Target: Anti-sigma factor antagonist, from Actinomycetes (the sequence may be one domain of it): MHEASVDTNDDGALRVTLRGEIDFTNSTEIHKIITDAVSERRPAAVRVDLAGVTFMDSTGIGVLVDAMRVALAAQADFRVENPTRRMLDQLRTTGLLTAFGLE
Starting nanobody, with residues numbered in order along the chain: QVQLQESGGGSVQPGGSLTLSCAASGYIGSITGIGWFRQAPGKENEGVAAIYTEDGRTTYADSVKGRFTISRDNAKDTVYLRMNSLKPEDTAIYYCASEVPGIDAAFRFAYWGQGTQVTVSS

Every structure and binding effect described here comes from computation, not from measurement.

## Variant 1: A50K + A106R

Q: The starting design is the first template. Its A50, in CDR2, packs against the target's F24, while A106, in CDR3, has no lasting contact with the target. What happens when A50 becomes lysine and A106 becomes arginine?

A: The pair is expected to hurt binding badly, so the template stays as it is. The model settles on no reliable placement for either new side chain. Two long, positively charged groups have replaced two small ones, and nothing here shows which matters more.

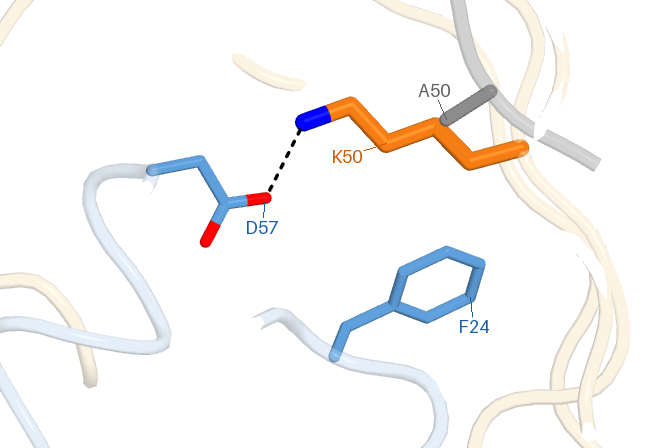
A50K in close-up, with the old side chain in gray, the new one in orange and the target's F24 and D57 in blue. Throughout, dashed lines are the polar contacts of just the one model drawn; the description keeps to bonds found in a majority of the models.

## Variant 2: A50K + V100H

Q: The same A50, packed on the target's F24, again becomes lysine. This time the partner mutation is V100H, at a CDR3 position whose valine does not hold on to the target. How does this combination fare?

A: A large predicted loss, and the template is kept. Once more the new contacts cannot be read with any confidence. Lysine at 50 is common to both variants so far, which invites suspicion, but it has not yet been seen alone.

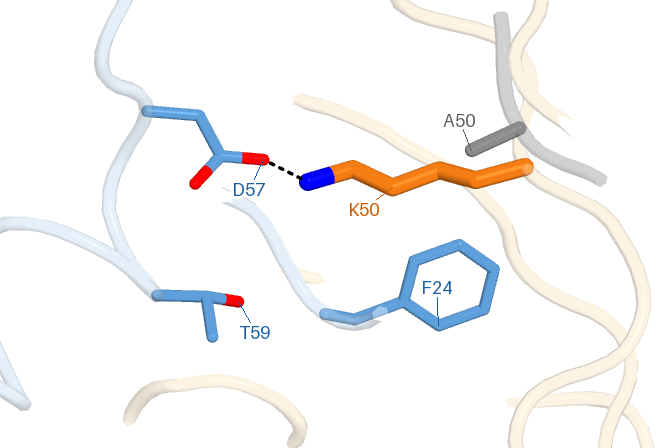
A50K in close-up, with the target's F24, D57 and T59.

## Variant 3: A50K

Q: Now A50K stands by itself. The alanine is a small CDR2 residue resting against the aromatic ring of the target's F24. Does lysine do as well there?

A: On its own, the mutation is computed to be highly unfavorable, and the template does not change. The lysine finds no dependable position in the model. A likely reason is that a long, charged side chain is a poor replacement for a small nonpolar one beside an aromatic residue.

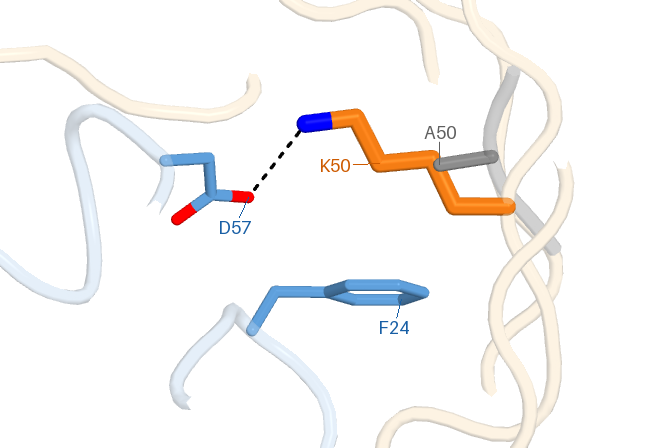
The single mutation A50K, shown with the target's F24 and D57.

## Variant 4: E54A + F109W

Q: E54, in CDR2, forms a salt bridge with the target's R86. F109, in CDR3, packs on the target's F24 and T59. What if the glutamate is cut back to alanine and the phenylalanine is enlarged to tryptophan?

A: This variant is expected to hurt a great deal, so neither mutation is carried forward. The interface is not modelled clearly enough to list new contacts. Alanine cannot form a salt bridge, which may be part of the cost, but the tryptophan changed at the same time and the two effects cannot be separated.

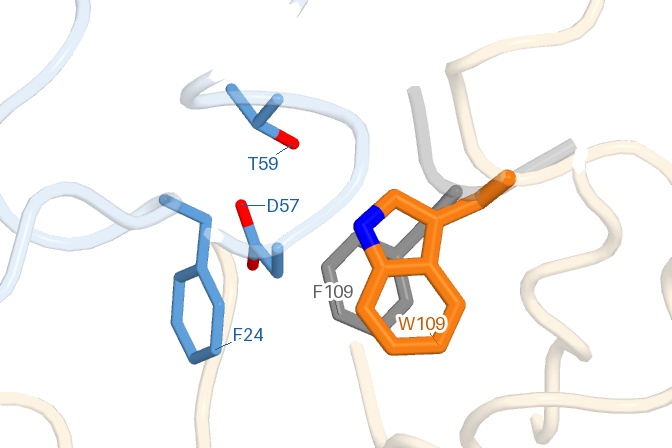
F109W in close-up, with the target's F24, D57 and T59.

## Variant 5: T59S + A106R

Q: T59, in CDR2, hydrogen-bonds to the target's D23 and packs on its F24. A106, in CDR3, has no stable contact. What do serine at 59 and arginine at 106 do together?

A: The pair brings a clear predicted gain, and both mutations join the template. S59 keeps the hydrogen bond to D23 and the packing on F24, as a smaller side chain with the same hydroxyl group might. R106 only grazes the target's S58. Elsewhere, the salt bridge between the binder's D55 and the target's R86 disappears, so the contacts do not really explain the improvement.

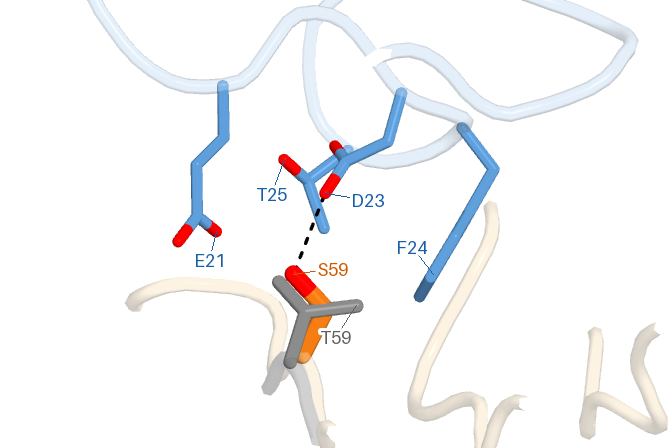
T59S in close-up, with the target's E21, D23, F24 and T25.

## Variant 6: Y52N + F107Y

Q: The template now carries S59 and R106. Its Y52, in CDR2, packs on the target's F55 and D57 and hydrogen-bonds to D57. Its F107, in CDR3, packs on the target's I61, G62, V65, T94 and L96. How well do asparagine at 52 and tyrosine at 107 replace them?

A: Poorly: the predicted loss is large, and the template holds. No trustworthy set of new contacts emerges. Asparagine lacks tyrosine's aromatic ring, and tyrosine brings a polar hydroxyl to a largely nonpolar patch. Either could contribute, but the variant does not tell them apart.

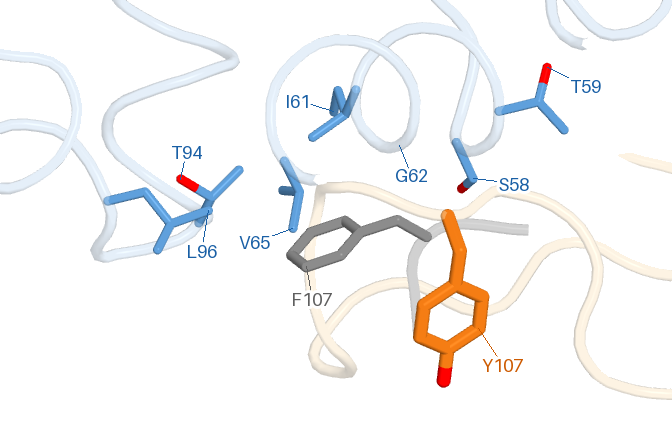
F107Y laid onto the earlier design's pose, with the target's S58, T59, I61, G62, V65, T94 and L96.

## Variant 7: V100H

Q: V100 sits in CDR3 without a lasting contact to the target. Histidine was tried here earlier, but only alongside A50K. What does it do alone, on the current template?

A: V100H is computed to be favorable by a clear margin, and it is carried forward. The new histidine just reaches the target's S58. Swapping a nonpolar side chain for a polar one may suit this edge of the interface, though so light a contact is thin evidence for the size of the gain.

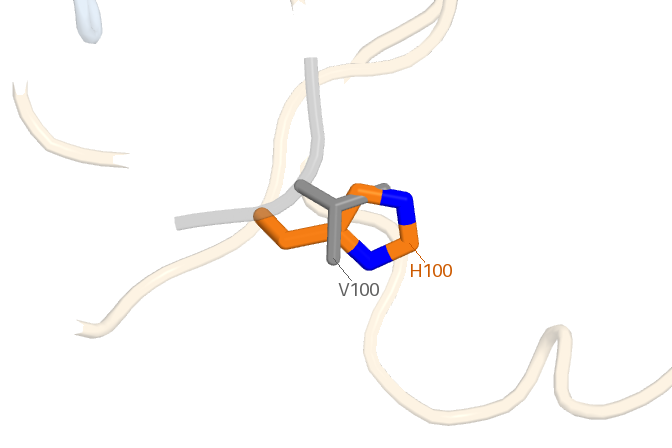
V100H in close-up; no target residue lies close enough to be drawn.

## Variant 8: A50K

Q: The template has now gained S59, H100 and R106. A50 still packs on the target's F24. Does lysine at 50 fare differently in these new surroundings?

A: It does not. The mutation is again expected to hurt severely, and the template remains. The lysine's position is still unresolved. The changes made so far do not appear to create room or a partner for a long positive side chain at this spot.

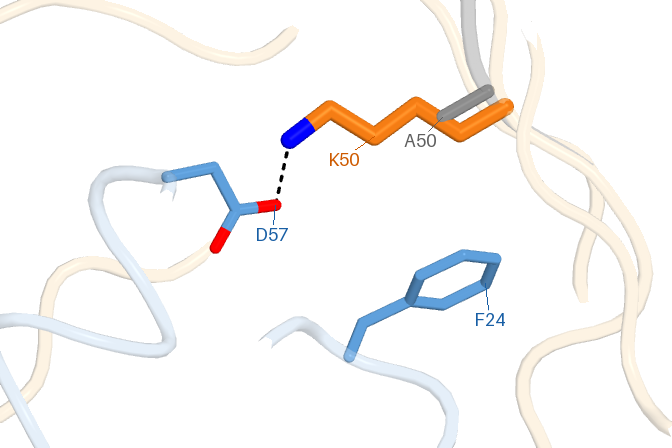
A50K on the updated template, with the target's F24 and D57.

## Variant 9: R57E + I103L

Q: R57, in CDR2, forms a salt bridge with the target's E21 and packs on E21 and F55, although it also lies near the like-charged R86. I103, in CDR3, only brushes the target's T94. What follows from glutamate at 57 and leucine at 103?

A: A large predicted loss follows, and the template is unchanged. The new contacts cannot be trusted. Reversing the charge at 57 would set glutamate against the target's E21, a plausible source of trouble, but I103L came along too and its share is unknown.

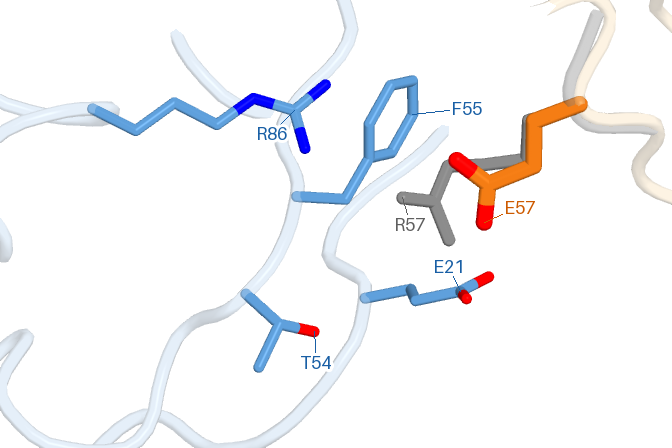
R57E laid onto the earlier design's pose, with the target's E21, T54, F55 and R86.

## Variant 10: E99Q

Q: E99, in CDR3, packs on the target's S58 and hydrogen-bonds to both its side chain and its backbone. It also sits near D57, which carries the same negative charge. Would neutral glutamine, nearly the same size, be an improvement?

A: One might think so, yet the mutation is computed to be strongly unfavorable, and E99 stays. Q99 keeps the packing and both kinds of hydrogen bond to S58, and the backbone of the binder's R108 adds another. The binder's S59, however, no longer packs on the target's F24. The glutamate's charge seems to matter here, but the contacts do not show why.

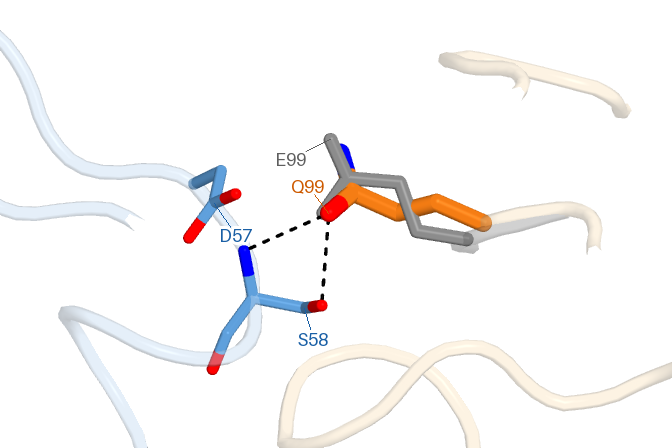
E99Q in close-up, with the target's D57 and S58.

## Variant 11: A50K + D104E

Q: A50, against the target's F24, becomes lysine while D104, a CDR3 residue without a steady partner on the target, becomes glutamate. What is the combined effect?

A: Another heavy predicted loss, with the template kept. The model offers no firm placement for either residue. A50K alone already produces a loss of this kind, so the lysine is enough to account for the result, and D104E cannot be judged from it.

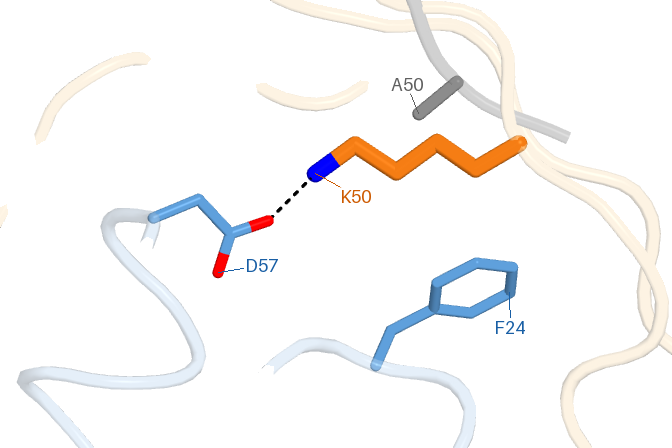
A50K in close-up, with the target's F24 and D57.

## Variant 12: Y52V + F107N

Q: Y52 packs on the target's F55 and D57 and hydrogen-bonds to D57. In the current template, F107 packs on the target's G62 and V65. What happens with valine at 52 and asparagine at 107?

A: The pair is expected to hurt badly, and neither mutation is kept. Its contacts cannot be read reliably. Valine can neither hydrogen-bond through its side chain nor offer an aromatic ring, and asparagine is polar where phenylalanine met nonpolar V65. Both losses are plausible causes, still entangled.

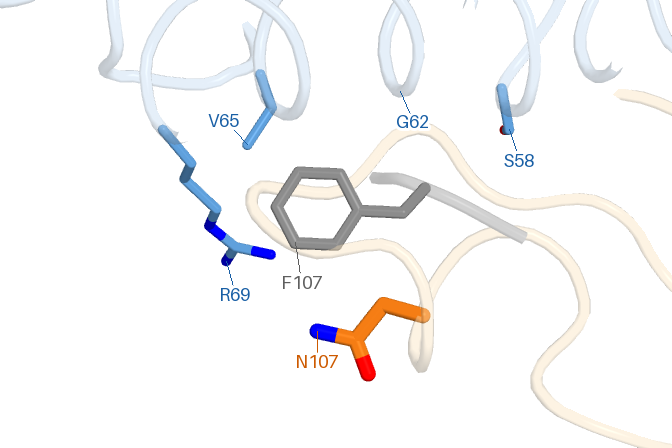
F107N laid onto the earlier design's pose, with the target's S58, G62, V65 and R69.

## Variant 13: P101S + R108S

Q: P101, in CDR3, does not touch the target in any stable way, and R108, in the same loop, only skims the target's S58. What if both become serine?

A: A large predicted gain, and both serines enter the template. S101 still has no stable contact, while S108 lightly meets the target's S58 and T59. The binder's framework residue F37 now packs on the target's F24. Replacing proline may let the loop settle differently, but that is a guess, and the two mutations are not yet separated.

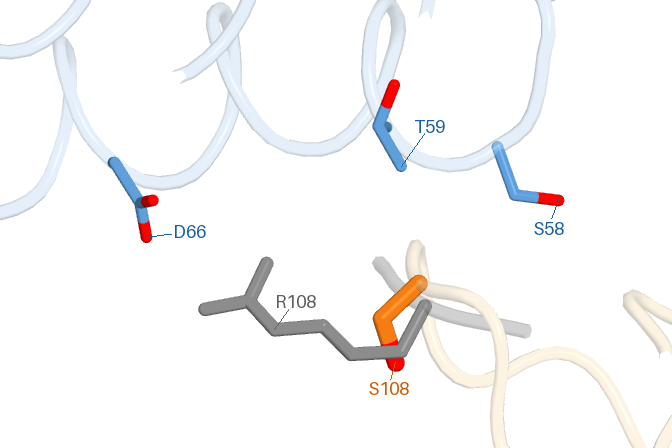
R108S in close-up, with the target's S58, T59 and D66.

## Variant 14: A50K

Q: The template now holds S59, H100, S101, R106 and S108. Its A50 packs on the target's F24, as before. Does lysine become acceptable at this stage?

A: The prediction is again a steep loss, and alanine stays. No clear pose appears for the lysine. The same mutation, made alone on three different templates, has the same outcome, which strengthens the inference that this site wants something small and uncharged.

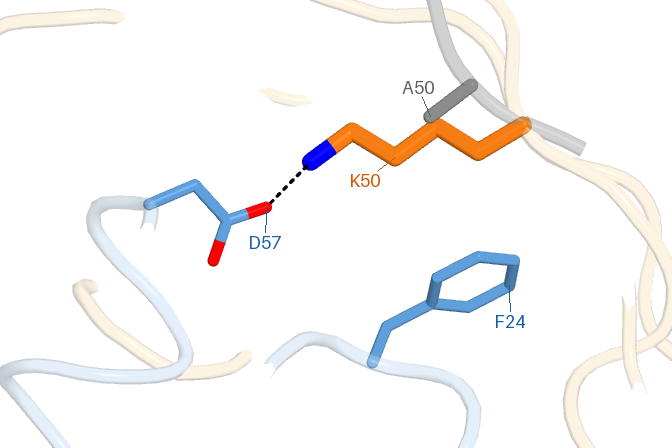
A50K on the newer template, with the target's F24 and D57.

## Variant 15: S108R

Q: S108 makes only light contact with the target's S58 and T59. Putting arginine back at this position leaves S101 in place. How much of the earlier gain survives?

A: Practically all of it: the variant is predicted to be neutral, and the template keeps S108. R108 grazes the same two target residues. The binder's F37 loses its packing on the target's F24, apparently at no real cost. Since arginine and serine do equally well here, P101S probably accounts for most of the gain the two serines brought together.

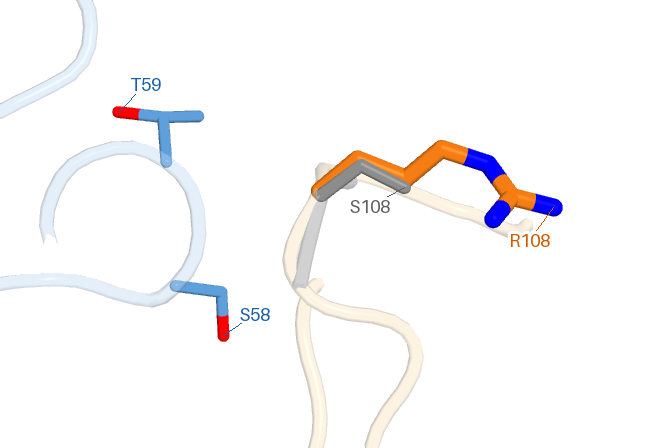
S108R in close-up, with the target's S58 and T59.

## Variant 16: T32L + Y52R

Q: T32, in CDR1, makes no firm contact with the target. Y52 packs on the target's F55 and D57 and hydrogen-bonds to D57. What do leucine at 32 and arginine at 52 bring?

A: A severe predicted loss, so the template stands. The new contacts remain uncertain. Arginine could in principle attract the negative D57, but it gives up tyrosine's aromatic ring, which may matter beside F55. T32L may also have played a part.

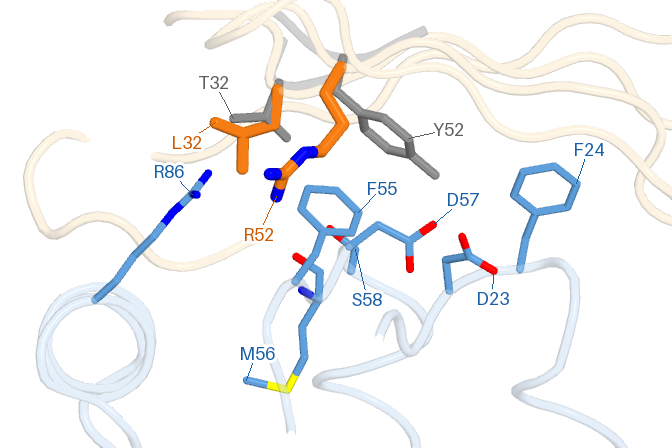
T32L and Y52R laid onto the earlier design's pose, with the target's D23, F24, F55, M56, D57, S58 and R86.

## Variant 17: H100D

Q: H100 lightly touches the target's S58. What changes when this CDR3 residue becomes aspartate?

A: The mutation is computed to be unfavorable, by a clear rather than a drastic margin, and H100 is kept. D100 loses the light touch on S58, although the binder's F107 gains packing on the target's G62. A negative charge may be unwelcome in a region that includes the target's D57.

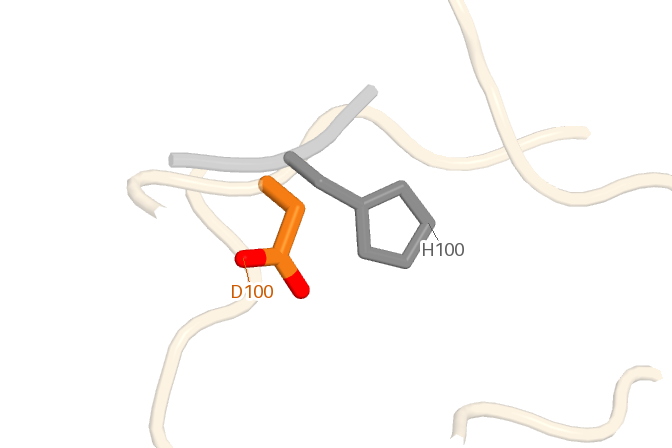
H100D in close-up; no target residue lies close enough to be drawn.

## Variant 18: A50K + S108R

Q: A50, packed on the target's F24, becomes lysine, and S108, lightly touching S58 and T59, becomes arginine. How do they combine?

A: They are expected to hurt binding greatly, and the template is retained. Neither side chain is placed with confidence. S108R alone is predicted to be neutral and A50K alone strongly harmful, so the lysine is the likelier cause.

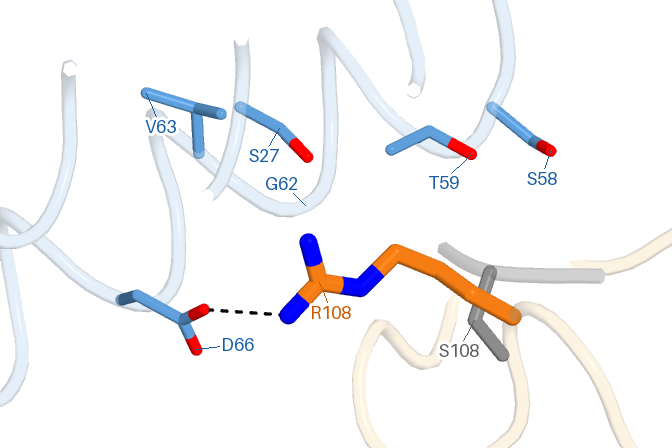
S108R in close-up, with the target's S27, S58, T59, G62, V63 and D66.

## Variant 19: A50K + A110S

Q: Lysine at 50 now comes with serine at 110, a CDR3 position whose alanine has no settled contact with the target. What is the result?

A: A large predicted loss, leaving the template intact. The modelled contacts are again unclear. A50K suffices to explain the outcome, so A110S itself remains untested.

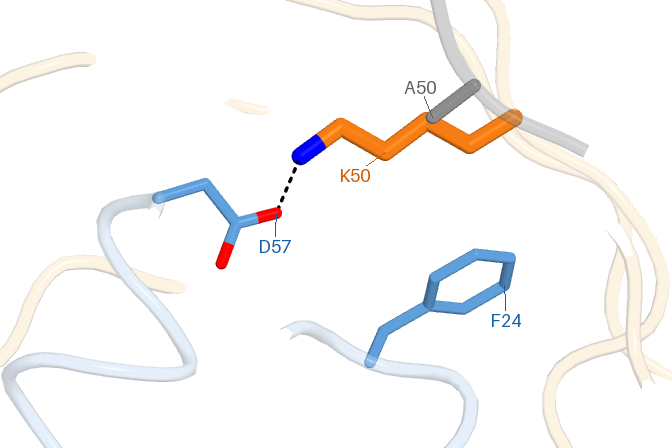
A50K in close-up, with the target's F24 and D57.

## What this target wants

The best design overall is the template that took in T59S, A106R, V100H, P101S and R108S, with a large predicted gain over the start: QVQLQESGGGSVQPGGSLTLSCAASGYIGSITGIGWFRQAPGKENEGVAAIYTEDGRTSYADSVKGRFTISRDNAKDTVYLRMNSLKPEDTAIYYCASEHSGIDARFSFAYWGQGTQVTVSS

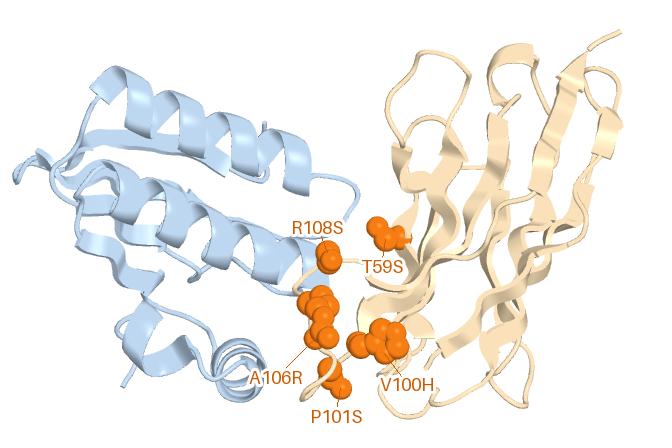
The whole final complex, with the target in pale blue, the binder in pale orange and the side chains that differ from the start as orange spheres.

Q: What do the predictions favor in a binder for this target?

A: They favor a small, uncharged residue at 50, against the target's F24; lysine there is the clearest thing to avoid. They favor glutamate at 99, beside S58, since even glutamine is expected to cost a lot. Histidine is preferred at 100 over both valine and aspartate.

Other positions call for more caution. An aromatic residue at 52, near F55 and D57, and a nonpolar aromatic one at 107, over the patch around I61 and V65, look worth keeping, but their replacements were never tested alone. The same doubt covers acidic E54 opposite R86, basic R57 opposite E21, and F109 near T59. At 59, a small hydroxyl residue suits D23 and F24; serine arrived together with R106, so their shares of the gain are unknown. Serine at 101 probably helps without touching the target, while 108 accepts serine or arginine equally.

The broader lesson is to match charge and size to the neighboring target residues, and to remember that a contact list does not always explain a predicted gain or loss.